# Reading a Greasy Groove: Binder Design Against an Enoyl-CoA Hydratase

How does a small protein hold on to a surface that is mostly grease, edged with charge? The target is an enoyl-CoA hydratase from an unclassified Acidobacteriota bacterium. At the chosen site, helices present leucine, valine and methionine side chains, while glycine and alanine leave shallow spots with little to grip. An exposed strand offers backbone hydrogen bonds, and arginine, lysine, aspartate and glutamate dot the rim. A binder has to fill the hollows without overfilling them, pair with the strand, and match the charges.

The structures here are computed models, and every effect on binding is a structure prediction model's judgement of the interface, not a measurement.

The target sequence: MAVDGAALGGGFELVMMADVLLASERASFGQPEIRLGFFAPVAVVRLPALVGPARATEIVCSGRTYTAEEMHRYGLVAKVVPSSELGQALESTLDDLRRASPLIMRMNVRMLKRLGGRPFAETLPAAEEAFLRELMATEDVREGIASFFEKRRPQWRNR

The starting binder, 90 residues long: SLLSNLIPKDVPGPDLSTGLFELDVEAVTDDIEEVIEDVVDLLEEYLRMKGIDMTVILRVKDPKGNRYRVVSEFKDGRLVIKSIEVRRNQ

Structure prediction before any mutation:
């Protein structure tokens, strides 16, 4: 996802659901709900894992608007570019991601979301089980391995 | 689904007073079915966490300037597309 404007309140909560977040220099972010006498339940739950507890507390408790540069420094935004370059920056990022099988990429991202931030000793067996039972059973893993040794471009079948 | 090819300008939240969630996006690819599927999956995940029934209006502009208006309903934990209207670039 690449944001080129204001992402506030429920909009900011939606943006936090993105796998990879880019922003233009004009983009802004914030959880103003506290200033209206509410709180943002999705943001309260997700922000600590994204930016750390201190920055998450500042964001949800201040209700202020943050710049794209501030969100980059907080680690929420992967890259900030001028608005005119945002499409190219997004396409370049997606081209890198498209080199992998779409099926395997979905498994990888799902594993990052489900197991990320949990204790290592508890999560490694689950990641290993998914690797051995789910990933290694795909046609695309075999195509990935074969194409690497044959020095050719892989032909993904998403299965 | 997990990888979106889209550039929203503003990202407004759901409007609880109207029951509408409107989003305008520009796609960076011509595979509009994939773009719509990815955005719908993201919105479904978000709306499931919020627990609020909503009507979703997604407006997509492709790289050729064609415009798509996707009307969906979120109910019972599912976001279901009800209509897709297409306006071709001139």
């Amino acid at each position: 996802m690449a944001v080129d404007g204001a992402a506030l309140g429920g909009g900011f909560e939606l943006v936090m659901m993105a796998d990879v977040l880019l922003a233009s220099e004009r983009a802004s972010f914030g959880q103003p709900e506290i200033r209206l006498g509410f709180f943002a339940p999705v943001a309260v739950v997700r922000l600590p894992a994204l930016v750390g507890p201190a920055r998450a507390t500042e964001i949800v408790c201040s209700g202020r608007t943050y710049t794209a540069e501030e969100m980059h420094r907080y680690g929420l935004v992967a890259k900030v570019v001028p608005s005119s370059e945002l499409g190219q920056a997004l396409e370049s990022t997606l081209d890198d991601l498209r080199r992998a099988s779409p099926l395997i990429m979905r498994m990888n991202v799902r594993m990052l979301k489900r197991l990320g931030g949990r204790p290592f000793a508890e999560t490694l067996p689950a990641a290993e089980e998914a690797f051995l039972r789910e990933l290694m059973a795909t046609e695309d893993v075999r195509e990935g391995i074969a194409s690497f040794f044959e020095k050719r471009r892989p032909q993904w079948r998403n299965r | 689904s997990l990888l979106s090819n889209l550039i929203p300008k503003d990202v407004p939240g759901p409007d609880l007073s109207t029951g509408l969630f409107e989003l305008d996006v520009e796609a960076v690819t011509d595979d509009i079915e994939e773009v719509i599927e990815d955005v719908v999956d993201l919105l479904e995940e978000y709306l499931r966490m919020k627990g609020i029934d909503m009507t979703v209006i997604l407006r997509v502009k492709d790289p050729k300037g064609n415009r798509y208006r996707v009307v969906s309903e979120f109910k019972d934990g599912r976001l279901v597309i009800k209509s897709i209207e297409v306006r071709r670039n001139q």

Each design changes the parent, meaning the best binder so far. Try to guess each result before reading on.

## Design 1: Leu2Asp

Leu2 sits in the loop at the start of the binder, where it rests against the target's Arg106 and Val109. What happens when Leu2Asp swaps this greasy side chain for a short, negatively charged one, with an arginine close by?

The edit is predicted to impair binding, so the parent keeps Leu2. Asp2 has no reliably placed contact in the model. Probably the nearby positive charge does not make up for the lost hydrophobic contact with Val109.

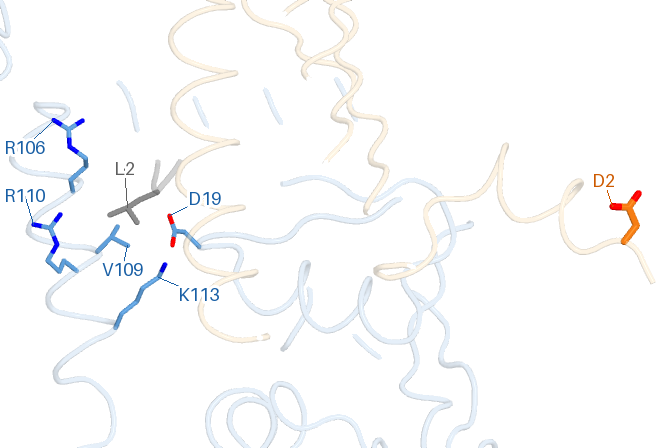
Leu2Asp laid onto the earlier design's pose, with the old side chain in gray, the new one in orange, and target residues including Asp19, Arg106 and Val109 in blue. Dashes in these pictures mark polar contacts in a single prediction; some don't hold up in repeat predictions, and the text doesn't count them.

## Design 2: Leu42Tyr

Leu42, on the binder's helix, nestles against the target's Leu14 and Met17. Can Leu42Tyr, which brings a larger aromatic ring and a hydroxyl group, use the space better?

Predicted affinity stays about level, and Leu42 remains in the parent. Tyr42 does reach further, touching the target's Met1, Leu14, Met17 and Ala18, and its side chain hydrogen-bonds to the backbone of Leu14 and Ala18. Elsewhere, though, binder Asn5 loses its hydrogen bond to Arg98, Tyr46 loses one to Glu13, and Leu6 loses touch with Met1. The gains and losses may simply offset each other.

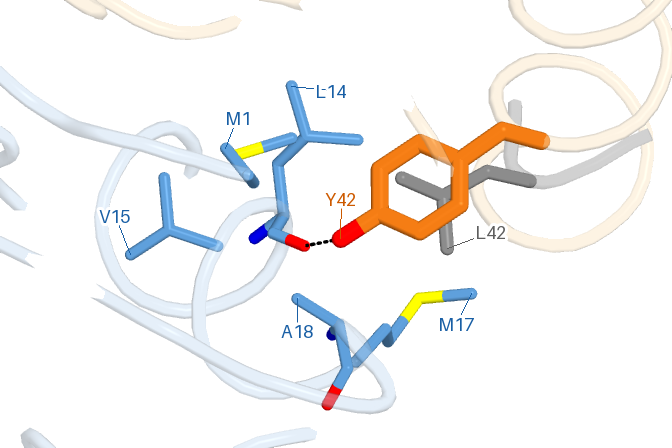
Leu42Tyr beside the target's Met1, Leu14, Val15, Met17 and Ala18.

## Design 3: Leu43Val

Next along the helix, Leu43 also leans on the target's Leu14. Leu43Val trims the side chain but keeps it hydrophobic. Does the smaller residue help or hurt?

It is predicted to improve binding, so Val43 joins the parent. Val43 itself makes only slight contact with Leu14. Meanwhile, binder Leu23 now meets Leu14, and the backbone of Ser4 pairs with that of the target's Met1. One plausible reading is that the smaller side chain leaves room for Leu23.

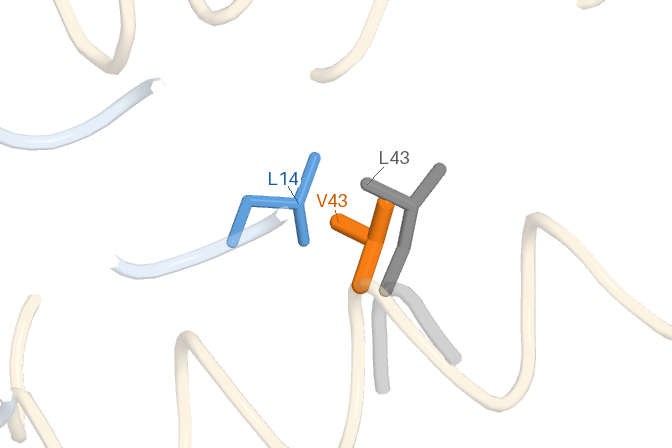
Leu43Val beside the target's Leu14.

## Design 4: Pro8Val

Pro8 lies in the binder's first strand, alongside the target's exposed strand. It touches the target's Met1 and Val3, and its backbone bonds with that of Asp4. What does Pro8Val change, given that proline, unlike valine, has no backbone N–H?

By the model, this design is far more likely to bind, and Val8 enters the parent next to Val43. The backbone at position 8 now bonds with both Ala2 and Asp4 of the target, and the side chain still meets Val3, though not Met1. Asn5 gains a hydrogen bond to Glu91, Val28 reaches Gly87 and Leu42 reaches Met1, while Tyr46 gives up its bond to the backbone of Gly10. The likely reason is that valine, with its backbone N–H, suits strand pairing better than proline.

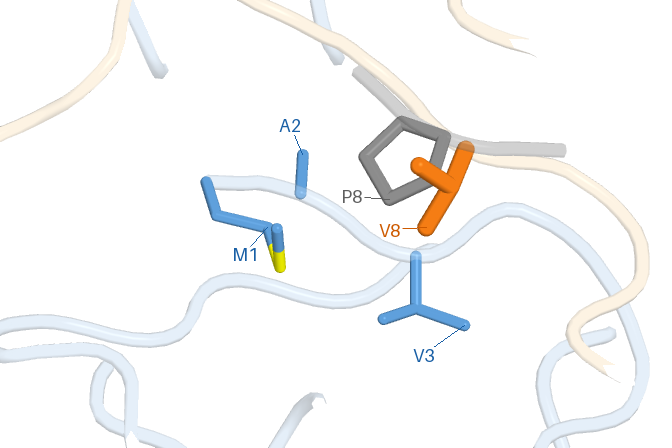
Pro8Val beside the target's Met1, Ala2 and Val3.

## Design 5: Val11Tyr

In the loop after that strand, the backbone of Val11 pairs with the target's Ala6 and Leu8, and its side chain sits among Ala7, Gly11 and Val15. Would the much bigger ring of Val11Tyr fill this spot more fully?

The edit is predicted to diminish binding severely, and the parent stands unchanged. Tyr11 touches Gly11 and Leu14, but its backbone keeps only the bond with Ala6. Contacts also vanish at a distance: Asn5 with Glu91, Val8 with Val3, and Val28 with Gly87. The ring is probably too large for this spot.

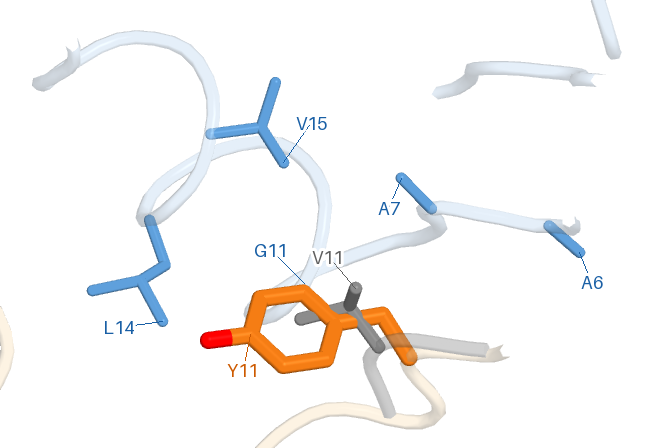
Val11Tyr beside the target's Ala6, Ala7, Gly11, Leu14 and Val15.

## Design 6: Leu6Ile

Leu6, in the first strand, rests on the target's Met1 while its backbone bonds with Ala2. Leu6Ile keeps the size and greasiness but moves the branch closer to the backbone. Does the shape matter?

Hardly, it seems: no real change in affinity is predicted, and Leu6 stays. Ile6 makes the same contacts as Leu6. Asn5, Val28 and Leu42 lose theirs with Glu91, Gly87 and Met1 respectively, without a clear cost. The two side chains are probably similar enough to stand in for each other.

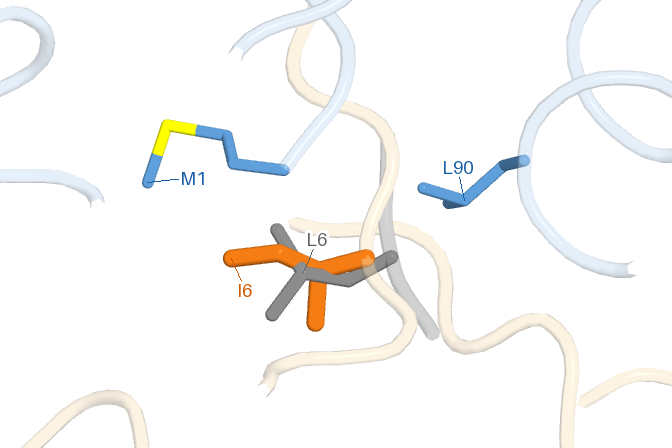
Leu6Ile beside the target's Met1 and Leu90.

## Design 7: Lys9His

Lys9 follows the first strand. It lies against the target's Asp4 and forms a salt bridge with it, its backbone bonds with Gly5, and its positive charge sits rather near that of Arg26. Can Lys9His, with a shorter, polar ring, do the same job?

The model expects it to bind about as well as the parent, which keeps Lys9. His9 stays against Asp4, hydrogen-bonding to both its side chain and its backbone, and the bond with Gly5 survives. Val8 also regains Met1. Hydrogen bonds to Asp4 may make up for the lost salt bridge.

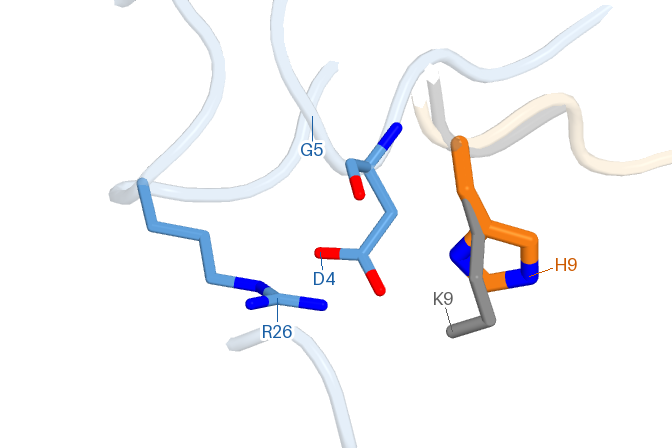
Lys9His beside the target's Asp4, Gly5 and Arg26.

## Design 8: Ile7Phe

Ile7, in the first strand, presses against the target's Leu86. Ile7Phe offers a broader aromatic surface. Is more contact better here?

This edit is expected to hurt, and the parent keeps Ile7. Phe7 touches more of the target, adding Asp4 and Gly87 to Leu86, and Val8 gains Met1. Yet Lys9 loses its salt bridge with Asp4, Asn5 its hydrogen bond to Glu91, and Leu2 its contact with Asp19. The bulkier ring may gain its own contacts at its neighbors' expense.

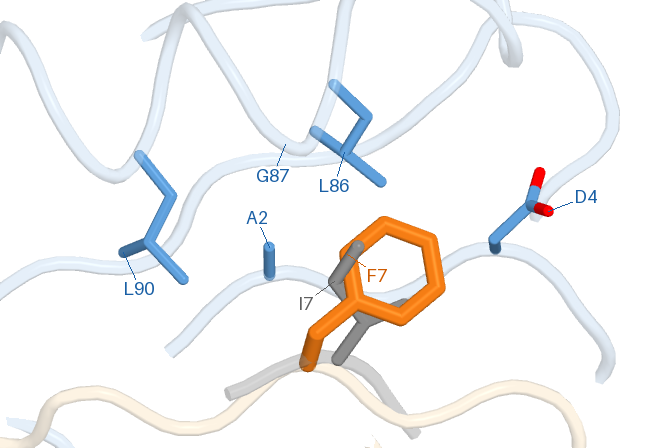
Ile7Phe beside the target's Ala2, Asp4, Leu86, Gly87 and Leu90.

## Design 9: Val11Ala

Back to Val11, with its backbone bonds to Ala6 and Leu8 and its side chain among the target's Ala7, Gly11 and Val15. If the spot is shallow, might the smaller Val11Ala suit it?

Predicted affinity decreases, and Val11 is retained. Ala11 keeps both backbone bonds and still meets Ala7 and Gly11, but not Val15. Val8 trades Val3 for Met1, and Glu45 loses its salt bridge with Lys113. Alanine probably offers too little hydrophobic surface here.

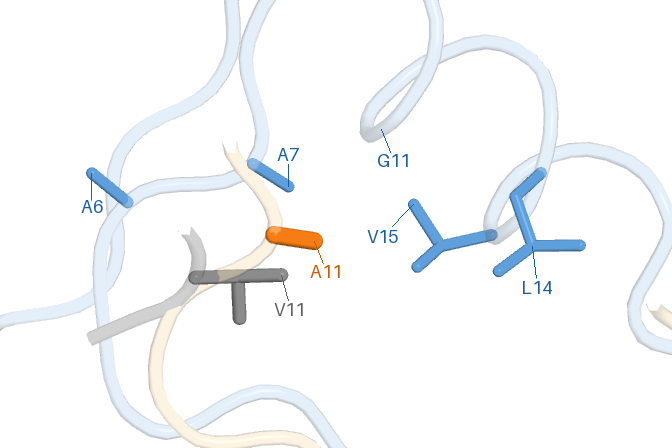
Val11Ala beside the target's Ala6, Ala7, Gly11, Leu14 and Val15.

## Design 10: Leu3Phe

Leu3, in the opening loop, is surrounded by the target's Val20, Leu90, Thr93, Leu94 and Leu97. How does this greasy pocket take the larger ring of Leu3Phe?

Without much effect: predicted binding is essentially unchanged, and Leu3 stays in the parent. Phe3 keeps Val20, Leu94 and Leu97, and exchanges Leu90 and Thr93 for Asp19, Met105 and Val109. One set of mostly hydrophobic contacts seems to replace another.

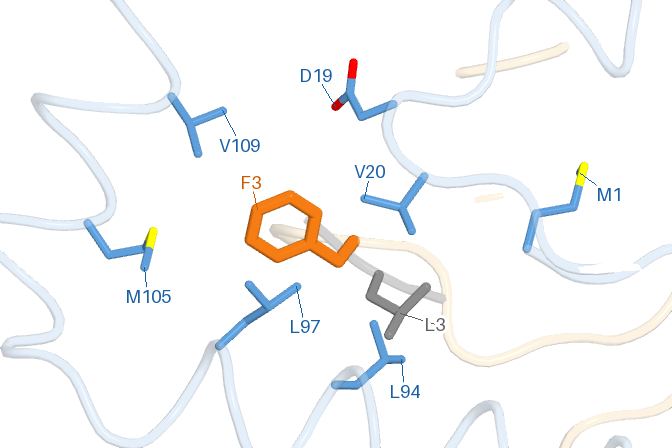
Leu3Phe beside the target's Met1, Asp19, Val20, Leu94, Leu97, Met105 and Val109.

## Design 11: Pro12Leu

Pro12, in the loop beyond the first strand, only grazes the target's Leu8 and Gly11. Does Pro12Leu, longer and more flexible, make more of this position?

The model sees no meaningful difference, so Pro12 remains. Leu12 does settle against Leu8, and Val8 gains Met1, but Lys9 loses its backbone bond with Gly5 and Val11 its contact with Ala7. The added hydrophobic contact may be cancelled by these losses.

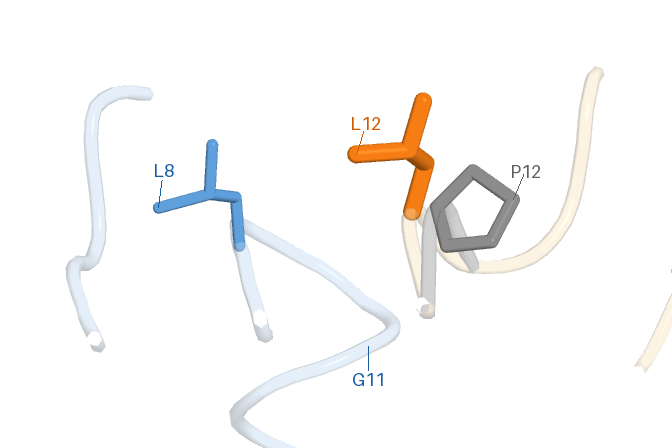
Pro12Leu beside the target's Leu8 and Gly11.

## Design 12: Phe21Ser

Phe21, in the binder's second strand, meets the target at Leu14 alone. What does Phe21Ser cost, replacing a large aromatic ring with a small polar group?

A great deal: the edit is predicted to impair binding strongly, and Phe21 stays. Ser21 has no lasting contact with the target, and Asn5 loses its bond to Glu91, although the backbone of Leu2 gains a hydrogen bond to Asp19. Serine cannot replace the ring's hydrophobic surface, but these few contacts do not fully explain so large a drop.

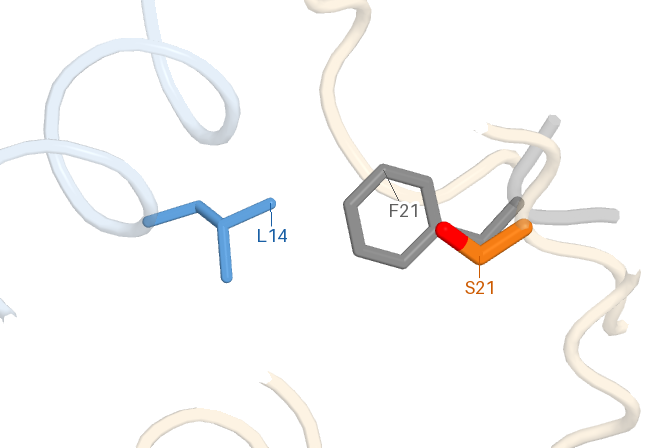
Phe21Ser beside the target's Leu14.

## Design 13: Lys9Met

Lys9 comes up again, with its salt bridge to the target's Asp4 and its backbone bond with Gly5. Lys9Met keeps a long side chain but removes the charge, and with it the tension with Arg26. Is that a good trade?

By the model, this design is less likely to bind, and the parent holds on to Lys9. Met9 still lies against Asp4 and keeps the bond with Gly5, so the missing salt bridge is the likeliest cause.

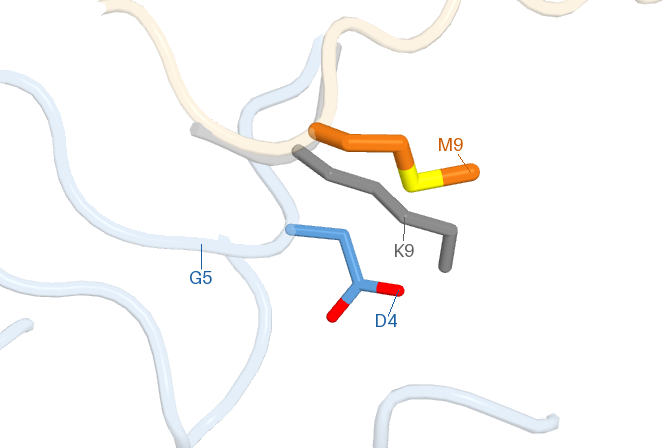
Lys9Met beside the target's Asp4 and Gly5.

## Design 14: Lys9Leu

The same lysine, with the same contacts to Asp4 and Gly5, now gives way to a shorter, branched hydrophobic residue. How does Lys9Leu fare?

It too is predicted to diminish binding, and Lys9 is kept. Leu9 makes only faint contact with the target's Val3, Asp4, Gly5 and Ala6. Val8 gains Met1, but Ser4 loses its backbone pairing with that same residue. As with methionine, an uncharged side chain probably gives Asp4 no suitable partner.

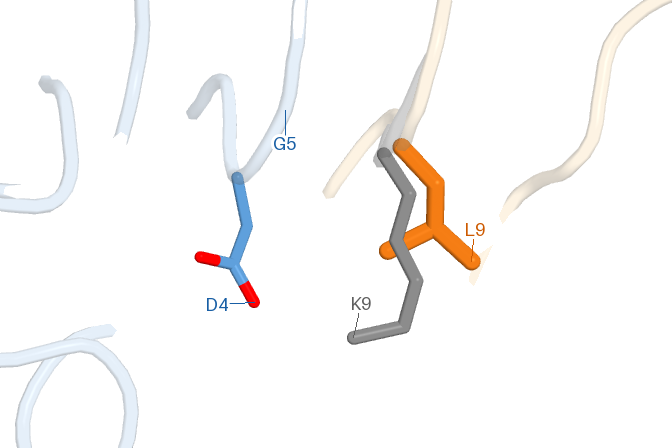
Lys9Leu beside the target's Asp4 and Gly5.

## Design 15: Glu45Thr

Glu45, on the helix, touches the target's Met17 and forms a salt bridge with Lys113. Glu45Thr removes the charge and shortens the side chain. How much does the bridge matter?

Little, by this prediction: affinity is expected to hold steady, and the parent keeps Glu45. Thr45 has no steady contact with the target, and Lys9 no longer sits close to Arg26. The contacts alone do not show why the loss is harmless; perhaps this salt bridge contributes little.

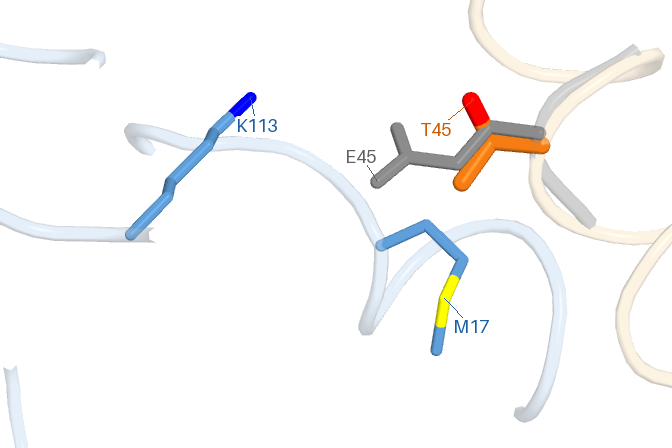
Glu45Thr beside the target's Met17 and Lys113.

## The best design

The best design overall is the parent that emerged from design 4, which carries Leu43Val/Pro8Val. It is predicted to bind far better than the starting binder.

Its sequence: SLLSNLIVKDVPGPDLSTGLFELDVEAVTDDIEEVIEDVVDLVEEYLRMKGIDMTVILRVKDPKGNRYRVVSEFKDGRLVIKSIEVRRNQ

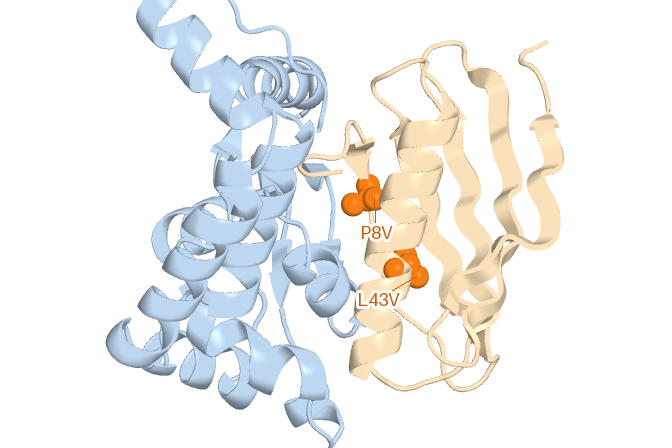
The whole final complex, with the target in pale blue, the binder in pale orange, and the side chains that differ from the start as orange spheres.

## What this target wants from a binder

The predictions favor a first strand that pairs its backbone with the target's exposed strand. Position 8 matters most there: valine is strongly preferred to proline. Proline is not ruled out everywhere, since position 12 accepts it as readily as leucine.

Around the grease, fit counts for more than bulk. Position 11 favors valine, with alanine too small and tyrosine much too large. Position 7 prefers isoleucine to phenylalanine, and position 43 prefers valine to leucine. Position 3 takes leucine or phenylalanine, position 6 leucine or isoleucine, and position 42 leucine or tyrosine. Leucine beats aspartate at position 2, and phenylalanine far outdoes serine at position 21, so polar replacements at these two greasy positions look unwise.

Charge pays selectively. Facing the target's Asp4, position 9 favors lysine or histidine over methionine or leucine. At position 45, the salt bridge with Lys113 appears dispensable. Tyr46 and Lys50 both engage the target's Glu13 in the final model, but neither was varied, so their importance remains open.